Designing an antibody against PurS

The surface this antibody covers is a stretch of beta strand with a helix and a loop beside it, where hydrophobic side chains lie among lysines and glutamates. It belongs to PurS, a subunit of phosphoribosylformylglycinamidine synthase, here from candidate phyla bacteria.

The target sequence: MIKMRVYINSKQGIIDPAGKAIRLGLLNLGYNDTKQVNCGKIIDIEFNHDNAEKAKIETKDMCEKLLANPNMENYSFEIIEREAHI

The starting antibody Fv: VH: EVQLVESGGGLVQPGGSLRLSCVASGLTSSRDLMSWVRQAPGKGLEWVSAISGRGDFTYYSDSVKGRFTISRDSSMNTLYLQMDSLRVEDTAVYFCARGDGSRNSVTFYNQWYFHYWGQGTLVTVSS VL: QSVVTQPPSVSAAPGQKVTISCSGGSFDVFKDDVSWYQQLPGTAPKLLIYDNNKRASGIPDRFSGSKSGTSATLDITGLQTGDEADYYCGTYDRKKDSLVFGGGTKLTVL

Predicted complex (target, then binder):
């Protein structure tokens, strides 16, 4: 069993609408020194196997096809848990 | 101060094997890729192989896939390159390269650029 | 042969500006950010520019980079004789899951 953590963020120079909206809200609450807010996603995926190379290939394919917008977002991932006996 | 020191280069016959080592000092707790990059005499840079900071993912150029194996020790201070079935075209200076661990980008992605480089170790494959 | 193309050489006089280009052969090769390296004779490469246009620590502002479409450039202004070196661009090839360097450009300062 492998648990993969996927990190997804906007590319450099791409507007992050959620971050922009949060910043406006923070300014309205009086946090006037807030310069920039950036939001991202963390997606944890459990695999029914213990093969790191297979998990790497599968996760990259998932990111390209579904988990990230390849024109707007970057992604990275890492194994955060690995168990050979479940 | 971060320093990278390669060793293990030498003269070997075609079909032979060598194991390169790269010892890092200056202690960085980094998830950056560690990489081998080679340069044949009078030629440009050619990327060879990389390993993820945790060691779980390995990457190889098509020219070395199946012949070379990248690895590192559990202390994260030594990077290895096992080179098998060596060919004359593998003759090059082999550099160890690494990131600086100072990444703060909110647009995080795989980082395929390197702040630190060793001075290289020469591998000569010749009869 | 590299799928990322650089001119083999460029030259200019001290104090002048030079531009070194880096062109991707395909959309997949040049989707990701470009880095630039300087290699002085007999030395290891040194990172100049990362993320297309960010200078590495200690790199003077007369070095600058940019990227547009399938092309990237390194600009060097106020040329000095110490800038005479080989220059490489590098980028991630998403299709091959690998790093690709350009063929390199030899800068001569005349």
């Amino acid at each position: 069993m492998i648990k993969m953590r996927v990190y997804i963020n906007s590319k450099q120079g791409i507007i992050d609408p959620a971050g922009k909206a949060i910043r406006l809200g923070l300014l309205n609450l009086g946090y006037n020194d807030t310069k920039q807010v950036n939001c991202g996603k963390i997606i944890d995926i459990e695999f029914n196997h213990d093969n790191a190379e297979k998990a790497k290939i599968e996760t990259k394919d998932m990111c390209e096809k579904l988990l990230a917008n390849p024109n707007m977002e970057n992604y990275s991932f890492e194994i955060i848990e690995r168990e050979a006996h479940i | 101060e971060v320093q990278l020191v390669e060793s293990g280069g030498g003269l070997v016959q075609p079909g032979g094997s060598l194991r390169l080592s790269c010892v890092a000092s200056g202690l960085t707790s980094s998830r950056d890729l560690m990489s081998w990059v080679r340069q044949a005499p009078g030629k440009g840079l050619e990327w060879v192989s990389a390993i993820s900071g945790r060691g779980d993912f390995t990457y190889y150029s098509d020219s070395v896939k199946g012949r070379f194996t990248i690895s590192r020790d559990s202390s994260m201070n030594t990077l290895y390159l096992q080179m098998d079935s060596l060919r004359v075209e593998d003759t090059a200076v082999y550099f160890c390269a690494r990131g600086d661990g100072s990444r703060n980008s909110v647009t995080f992605y795989n980082q395929w650029y390197f702040h630190y480089w060793g001075q290289g170790t020469l591998v000569t494959v010749s009869s | 042969q590299s799928v990322v193309t650089q001119p083999p050489s460029v030259s200019a006089a001290p104090g002048q500006k030079v531009t070194i280009s880096c062109s991707g052969g395909s959309f997949d090769v040049f989707k990701d950010d470009v880095s630039w390296y300087q290699q002085l004779p007999g030395t290891a490469p040194k990172l100049l520019i990362y993320d297309n246009n960010k200078r590495a620590s200690g790199i003077p502002d007369r070095f600058s980079g940019s990227k547009s479409g399938t092309s990237a450039t390194l600009d060097i202004t106020g040329l000095q004789t110490g800038d005479e070196a080989d220059y490489y661009c590098g980028t991630y090839d998403r299709k091959k899951d690998s790093l690709v360097f350009g063929g390199g450009t030899k800068l001569t300062v005349l």

All structures and binding effects described here are computed predictions, and none has been measured in a laboratory. Numbering runs sequentially along each chain. Antibody residues are marked VH or VL, and unmarked residues belong to PurS. Each variant is made from the running best and compared with it.

1. We begin with VH arginine 31 to lysine and VL lysine 54 to glycine. The arginine, in CDR-H1, forms a salt bridge with Glu78, while the CDR-L2 lysine grazes Gln12. Predicted binding is essentially unchanged, so we keep the starting design. Neither new residue holds a steady contact, though VH Phe108 gains one with Asn9. That salt bridge seems dispensable in this setting.

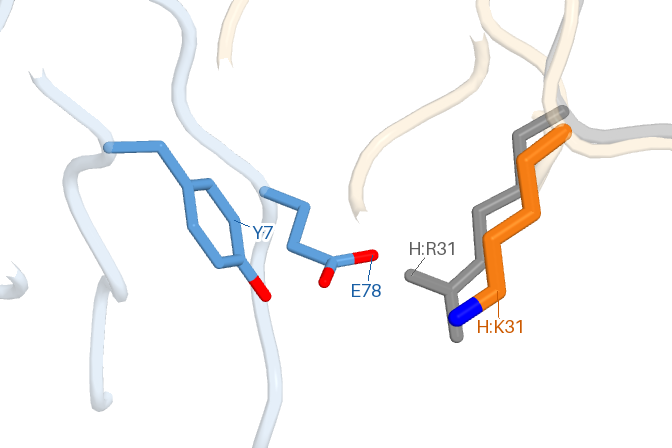
VH arginine 31 to lysine, with the old side chain gray, the new one orange, and target Tyr7 and Glu78 blue. In every panel, a dashed line is a polar contact in that particular model; only those that persist from model to model count as bonds in the text.

2. In CDR-H2, we try VH arginine 54 to lysine and VH phenylalanine 57 to isoleucine. The arginine pairs with Glu78 and hydrogen-bonds to the Ile79 backbone; the phenylalanine rests against Met4, Lys56, Phe77 and Ile79. Computed binding goes down, and both are dropped. The complex cannot be modelled reliably. Since lysine preserves the charge, losing the broad aromatic ring is the likelier cause.

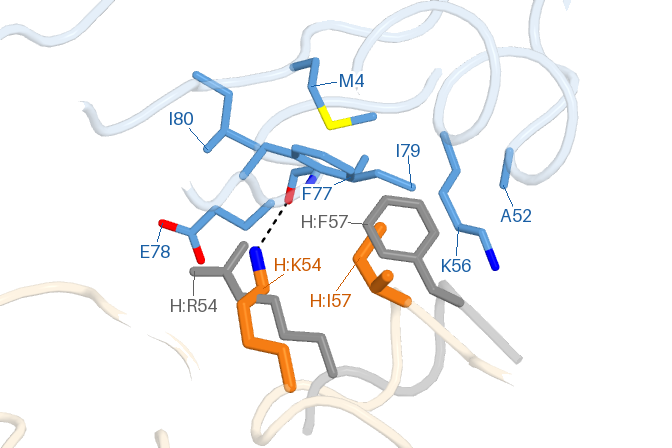
VH phenylalanine 57 to isoleucine and arginine 54 to lysine, with target Met4, Phe77, Glu78 and Ile79.

3. In CDR-H3, we change VH glycine 99 to glutamine and VH phenylalanine 108 to tryptophan. The glycine has no stable contact, and the phenylalanine lies against Ser76. Predicted binding is stronger, making this the running best. The tryptophan spans Tyr7, Ile8, Asn9, Asn74, Tyr75 and Ser76, and its loop neighbours gain contacts too. Its larger ring probably helps by covering two strands, although VH Gln99, with no steady contact, could contribute indirectly.

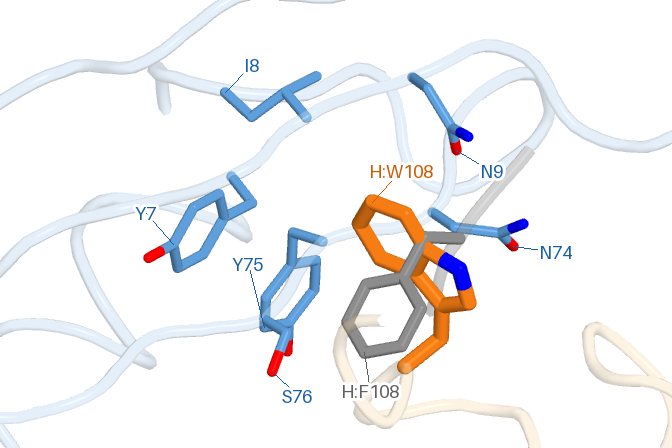
VH phenylalanine 108 to tryptophan near target Tyr7, Asn9 and Ser76, with the old binder overlaid on the new pose.

4. Next come VH threonine 58 to isoleucine and VH tyrosine 109 to aspartate. The threonine's backbone bonds to Lys56. The tyrosine touches Lys60, Tyr75 and Phe77, and shares a backbone hydrogen bond with Tyr75. Predicted binding is sharply reduced, with no dependable placement of the antibody. A carboxylate may be costly beside those aromatic rings, though the isoleucine could share the blame.

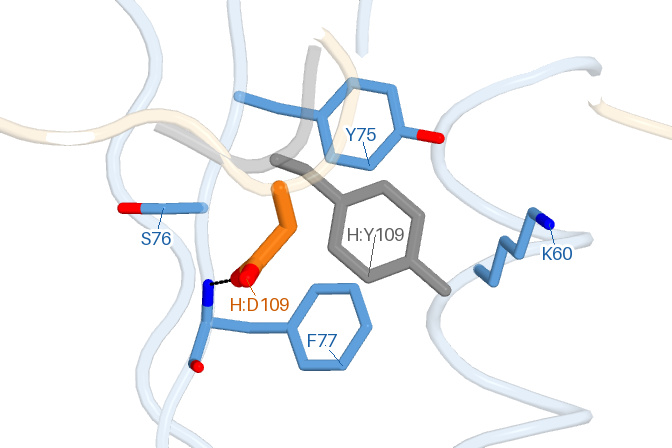
VH tyrosine 109 to aspartate, with target Lys60, Tyr75 and Phe77.

5. At the same positions, with the same initial contacts, we try VH threonine 58 to glutamine and VH tyrosine 109 to leucine. Computed binding holds about level, and the running best stays. Both backbone bonds survive, and the leucine lies against Ser76 and Phe77, while other contacts shift. Apparently VH position 109 can do without an aromatic ring.

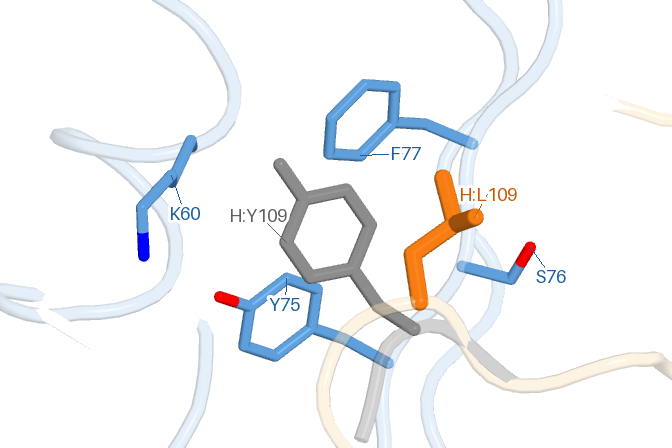
VH tyrosine 109 to leucine, with target Tyr75, Ser76 and Phe77.

6. This variant combines VH arginine 31 to glycine, VH phenylalanine 57 to isoleucine and VH tyrosine 109 to phenylalanine. The originals contact Glu78, the Met4 patch and the Tyr75 region, respectively. Predicted binding is much weaker, and no trustworthy arrangement emerges. Suspicion falls again on the isoleucine, but these mutations are not separated.

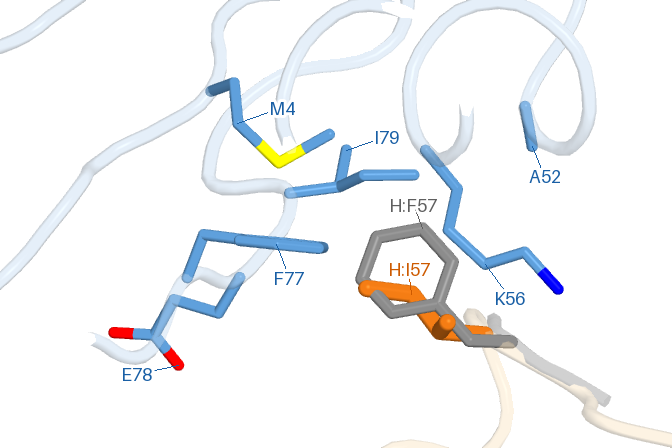
VH phenylalanine 57 to isoleucine, with target Met4, Lys56, Phe77 and Ile79.

7. Now take VH arginine 54 to lysine, VH tyrosine 109 to glutamine and VH glutamine 111 to asparagine. The first holds Glu78 and Ile79, the second meets Lys60, Tyr75 and Phe77, and the third brushes Asn74. Predicted binding is improved, and all three carry forward. The lysine preserves the arginine's interactions, and VH Gln109 keeps the backbone bond and the packing against both rings. VH Asn110 trades Asn74 for bonds to the backbones of Glu73 and Tyr75. That may suit the strand better, but variant 5 shows the same switch without a gain.

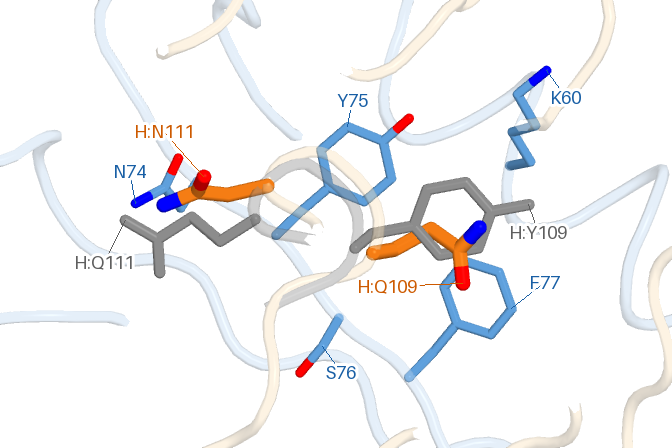
VH tyrosine 109 to glutamine and glutamine 111 to asparagine, with target Asn74, Tyr75 and Phe77.

8. We then try VH threonine 58 to leucine, VH tyrosine 59 to histidine and VL lysine 31 to arginine. Both VH residues contact Lys56, while the CDR-L1 lysine skims Asn71. Computed binding goes down steeply, leaving the new contacts uncertain. One possibility is that the smaller histidine ring supports the long Lys56 side chain less well.

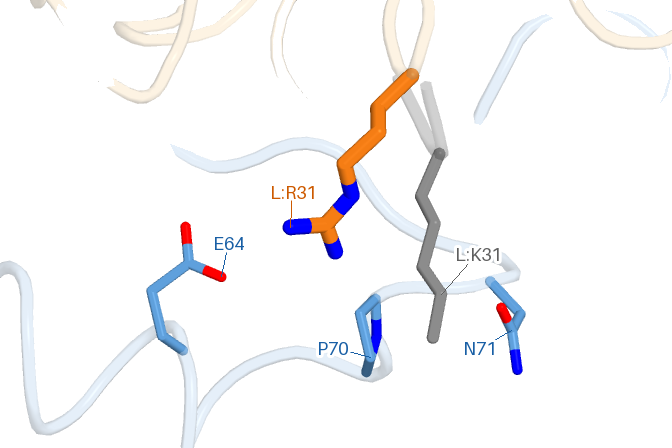
VL lysine 31 to arginine, with target Glu64, Pro70 and Asn71.

9. Here the mutations are VH arginine 31 to tyrosine and VL aspartate 51 to glutamate. The arginine by now only brushes Tyr7 and Glu78; the aspartate sits against Gln12. The pair is expected to hurt binding. The tyrosine just reaches Glu78, and the Gln12 contact loosens, although VL Arg94 gains a salt bridge with Glu64. The longer glutamate may fit less neatly.

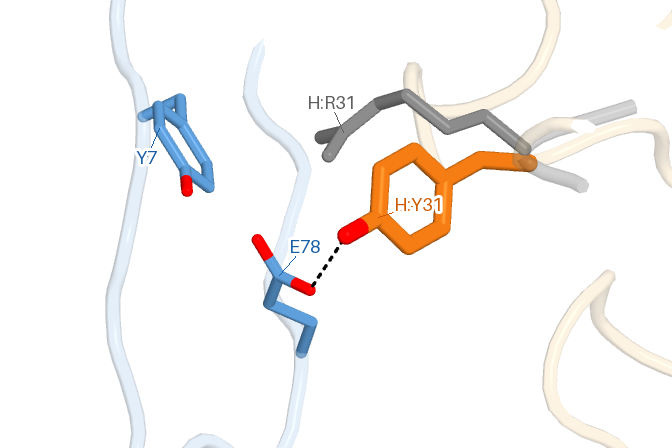
VH arginine 31 to tyrosine, with target Tyr7 and Glu78.

10. Facing the helix, we change VH tyrosine 59 to aspartate and VL aspartate 97 to glutamate. The tyrosine leans on Lys56, and the CDR-L3 aspartate forms a salt bridge with Lys60. Predicted binding is far weaker, with no reliable geometry. Acids might seem natural partners for these lysines, but charge perhaps cannot replace ring packing or the proper reach.

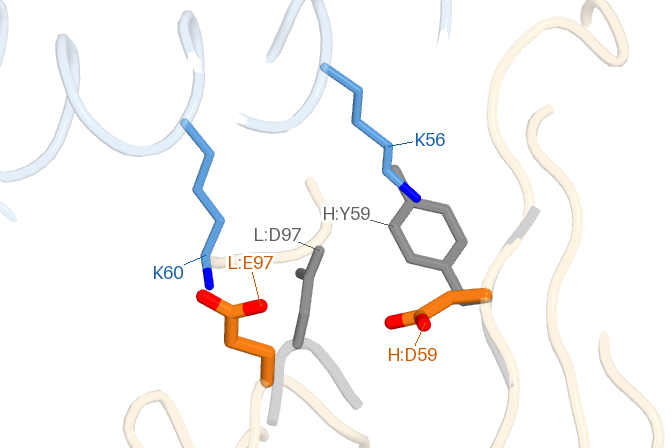
VL aspartate 97 to glutamate and VH tyrosine 59 to aspartate, overlaid on the earlier pose, with target Lys56 and Lys60.

11. Consider VH phenylalanine 57 to tyrosine, VH glutamine 109 to tyrosine and VL aspartate 32 to tryptophan. The originals cover the Met4 patch, lie along Tyr75 and Phe77, and pair with Lys11, respectively. Computed binding drops greatly, and the antibody's position is unresolved. Tyrosine fits at VH 109 in earlier designs, so the likelier problems are a hydroxyl in the hydrophobic patch or the removal of Lys11's acidic partner.

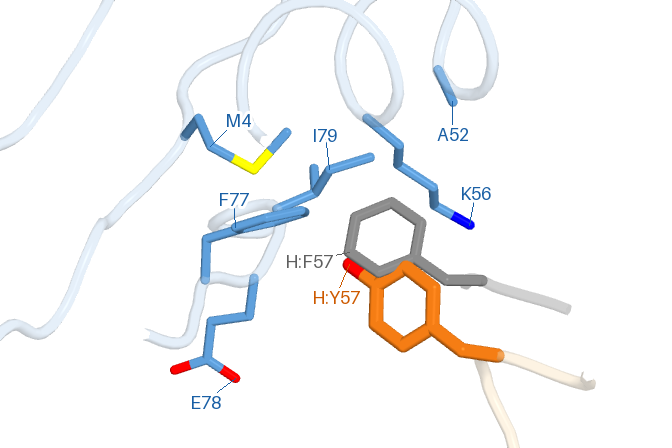
VH phenylalanine 57 to tyrosine, with target Met4, Lys56, Phe77 and Ile79.

12. We turn to VL lysine 31 to leucine and VL tyrosine 92 to tryptophan. The lysine lightly touches Asn71, as the tyrosine does Lys60 and Tyr75. Predicted binding is reduced, so variant 7 remains the running best. The leucine only skims Lys11, Pro70 and Asn71, and the tryptophan makes no lasting contact. VH Thr107 regains a backbone bond to Ser76, but the new hydrophobic groups apparently find little to grip.

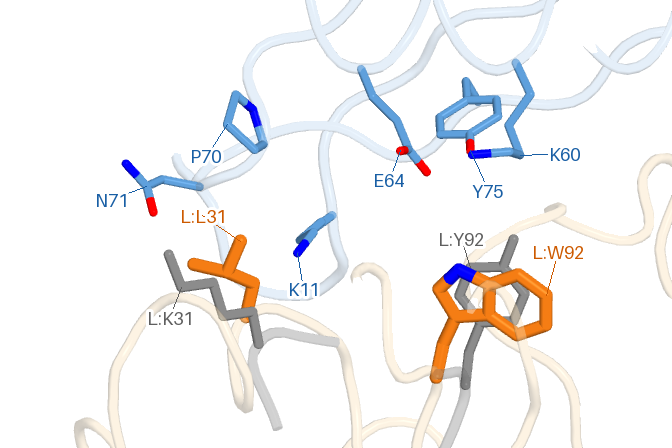
VL lysine 31 to leucine and tyrosine 92 to tryptophan, with target Lys11, Lys60, Asn71 and Tyr75.

13. This variant has VH asparagine 104 to tyrosine, VH threonine 107 to valine and VL lysine 54 to glutamine. The asparagine has no steady partner, the threonine grazes Ser76, and the lysine rests on Gln12. Computed binding goes up, and we keep all three. The replacements touch much the same things, while VH Lys54 loses its bond to Ile79. The contacts do not explain this gain.

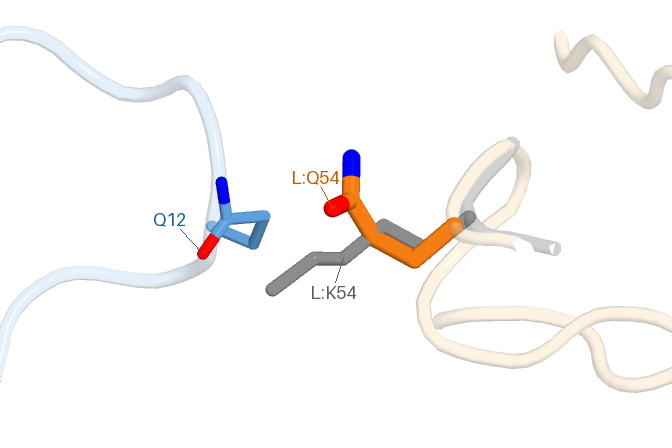
VL lysine 54 to glutamine, with target Gln12.

14. Next we combine VH tyrosine 59 to isoleucine, VH asparagine 110 to leucine and VL aspartate 33 to glutamine. The tyrosine supports Lys56, the asparagine bonds to the Glu73 and Tyr75 backbones, and the aspartate just reaches Lys11. Together they are expected to hurt binding badly. No clear binding mode emerges. Leucine's side chain cannot form those hydrogen bonds, a plausible cost alongside losing the tyrosine ring.

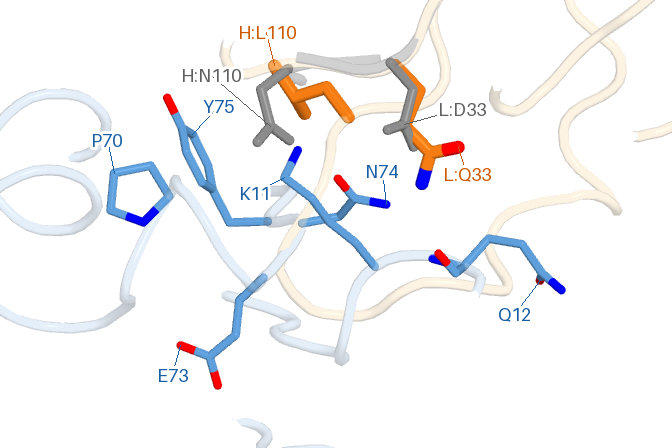
VH asparagine 110 to leucine and VL aspartate 33 to glutamine, overlaid on the earlier pose, with target Lys11, Glu73 and Tyr75.

15. Within CDR-H3, we try VH arginine 103 to lysine and VH serine 105 to glycine. Neither original touches PurS consistently. Predicted binding is stronger, and both are kept. The lysine brushes Gln12, and the glycine has no stable partner. Elsewhere, VH Val106 settles against Tyr7 and Ser76, and VH Lys54 recovers its Ile79 bond. Glycine's flexibility may help the loop seat itself, though either mutation could be responsible.

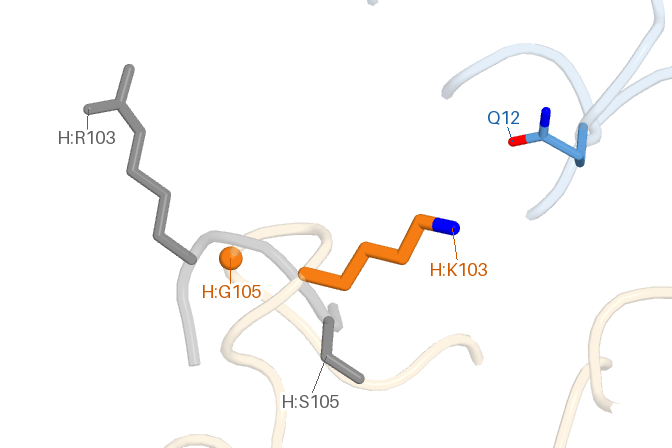
VH arginine 103 to lysine and serine 105 to glycine near target Gln12, with the old binder overlaid on the new pose.

Variant 15 is the best overall and also carries the mutations of variants 3, 7 and 13. Its predicted binding is far stronger than the starting design's, with moderate confidence in the modelled interface.

Its sequence: VH: EVQLVESGGGLVQPGGSLRLSCVASGLTSSRDLMSWVRQAPGKGLEWVSAISGKGDFTYYSDSVKGRFTISRDSSMNTLYLQMDSLRVEDTAVYFCARQDGSKYGVVWQNNWYFHYWGQGTLVTVSS VL: QSVVTQPPSVSAAPGQKVTISCSGGSFDVFKDDVSWYQQLPGTAPKLLIYDNNQRASGIPDRFSGSKSGTSATLDITGLQTGDEADYYCGTYDRKKDSLVFGGGTKLTVL

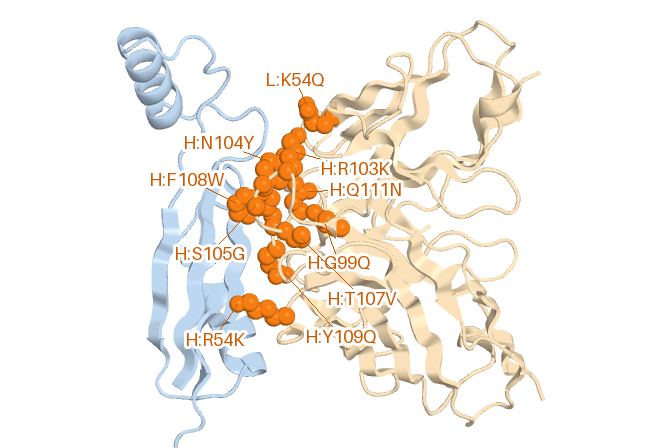
The final complex, with PurS pale blue, the antibody pale orange, and side chains that differ from the start as orange spheres.

So what does PurS want from a binder? The predictions favor a CDR-H3 that lies along its strands, with a broad tryptophan at VH 108, an uncharged residue such as glutamine at VH 109, and an asparagine at VH 110 bonding to the target backbone. In CDR-H2, they favor a positive charge at VH 54 for Glu78, phenylalanine at VH 57 for the hydrophobic patch, and tyrosine at VH 59 against Lys56. Aspartates at VL 32, 51 and 97 meet Lys11, Gln12 and Lys60.

The predictions argue against replacing those CDR-H2 rings, putting an acid at VH 109 or leucine at VH 110, using purely hydrophobic side chains at VH 58, and enlarging the VL aspartates. Because every variant changes several residues together, each of these preferences remains an inference.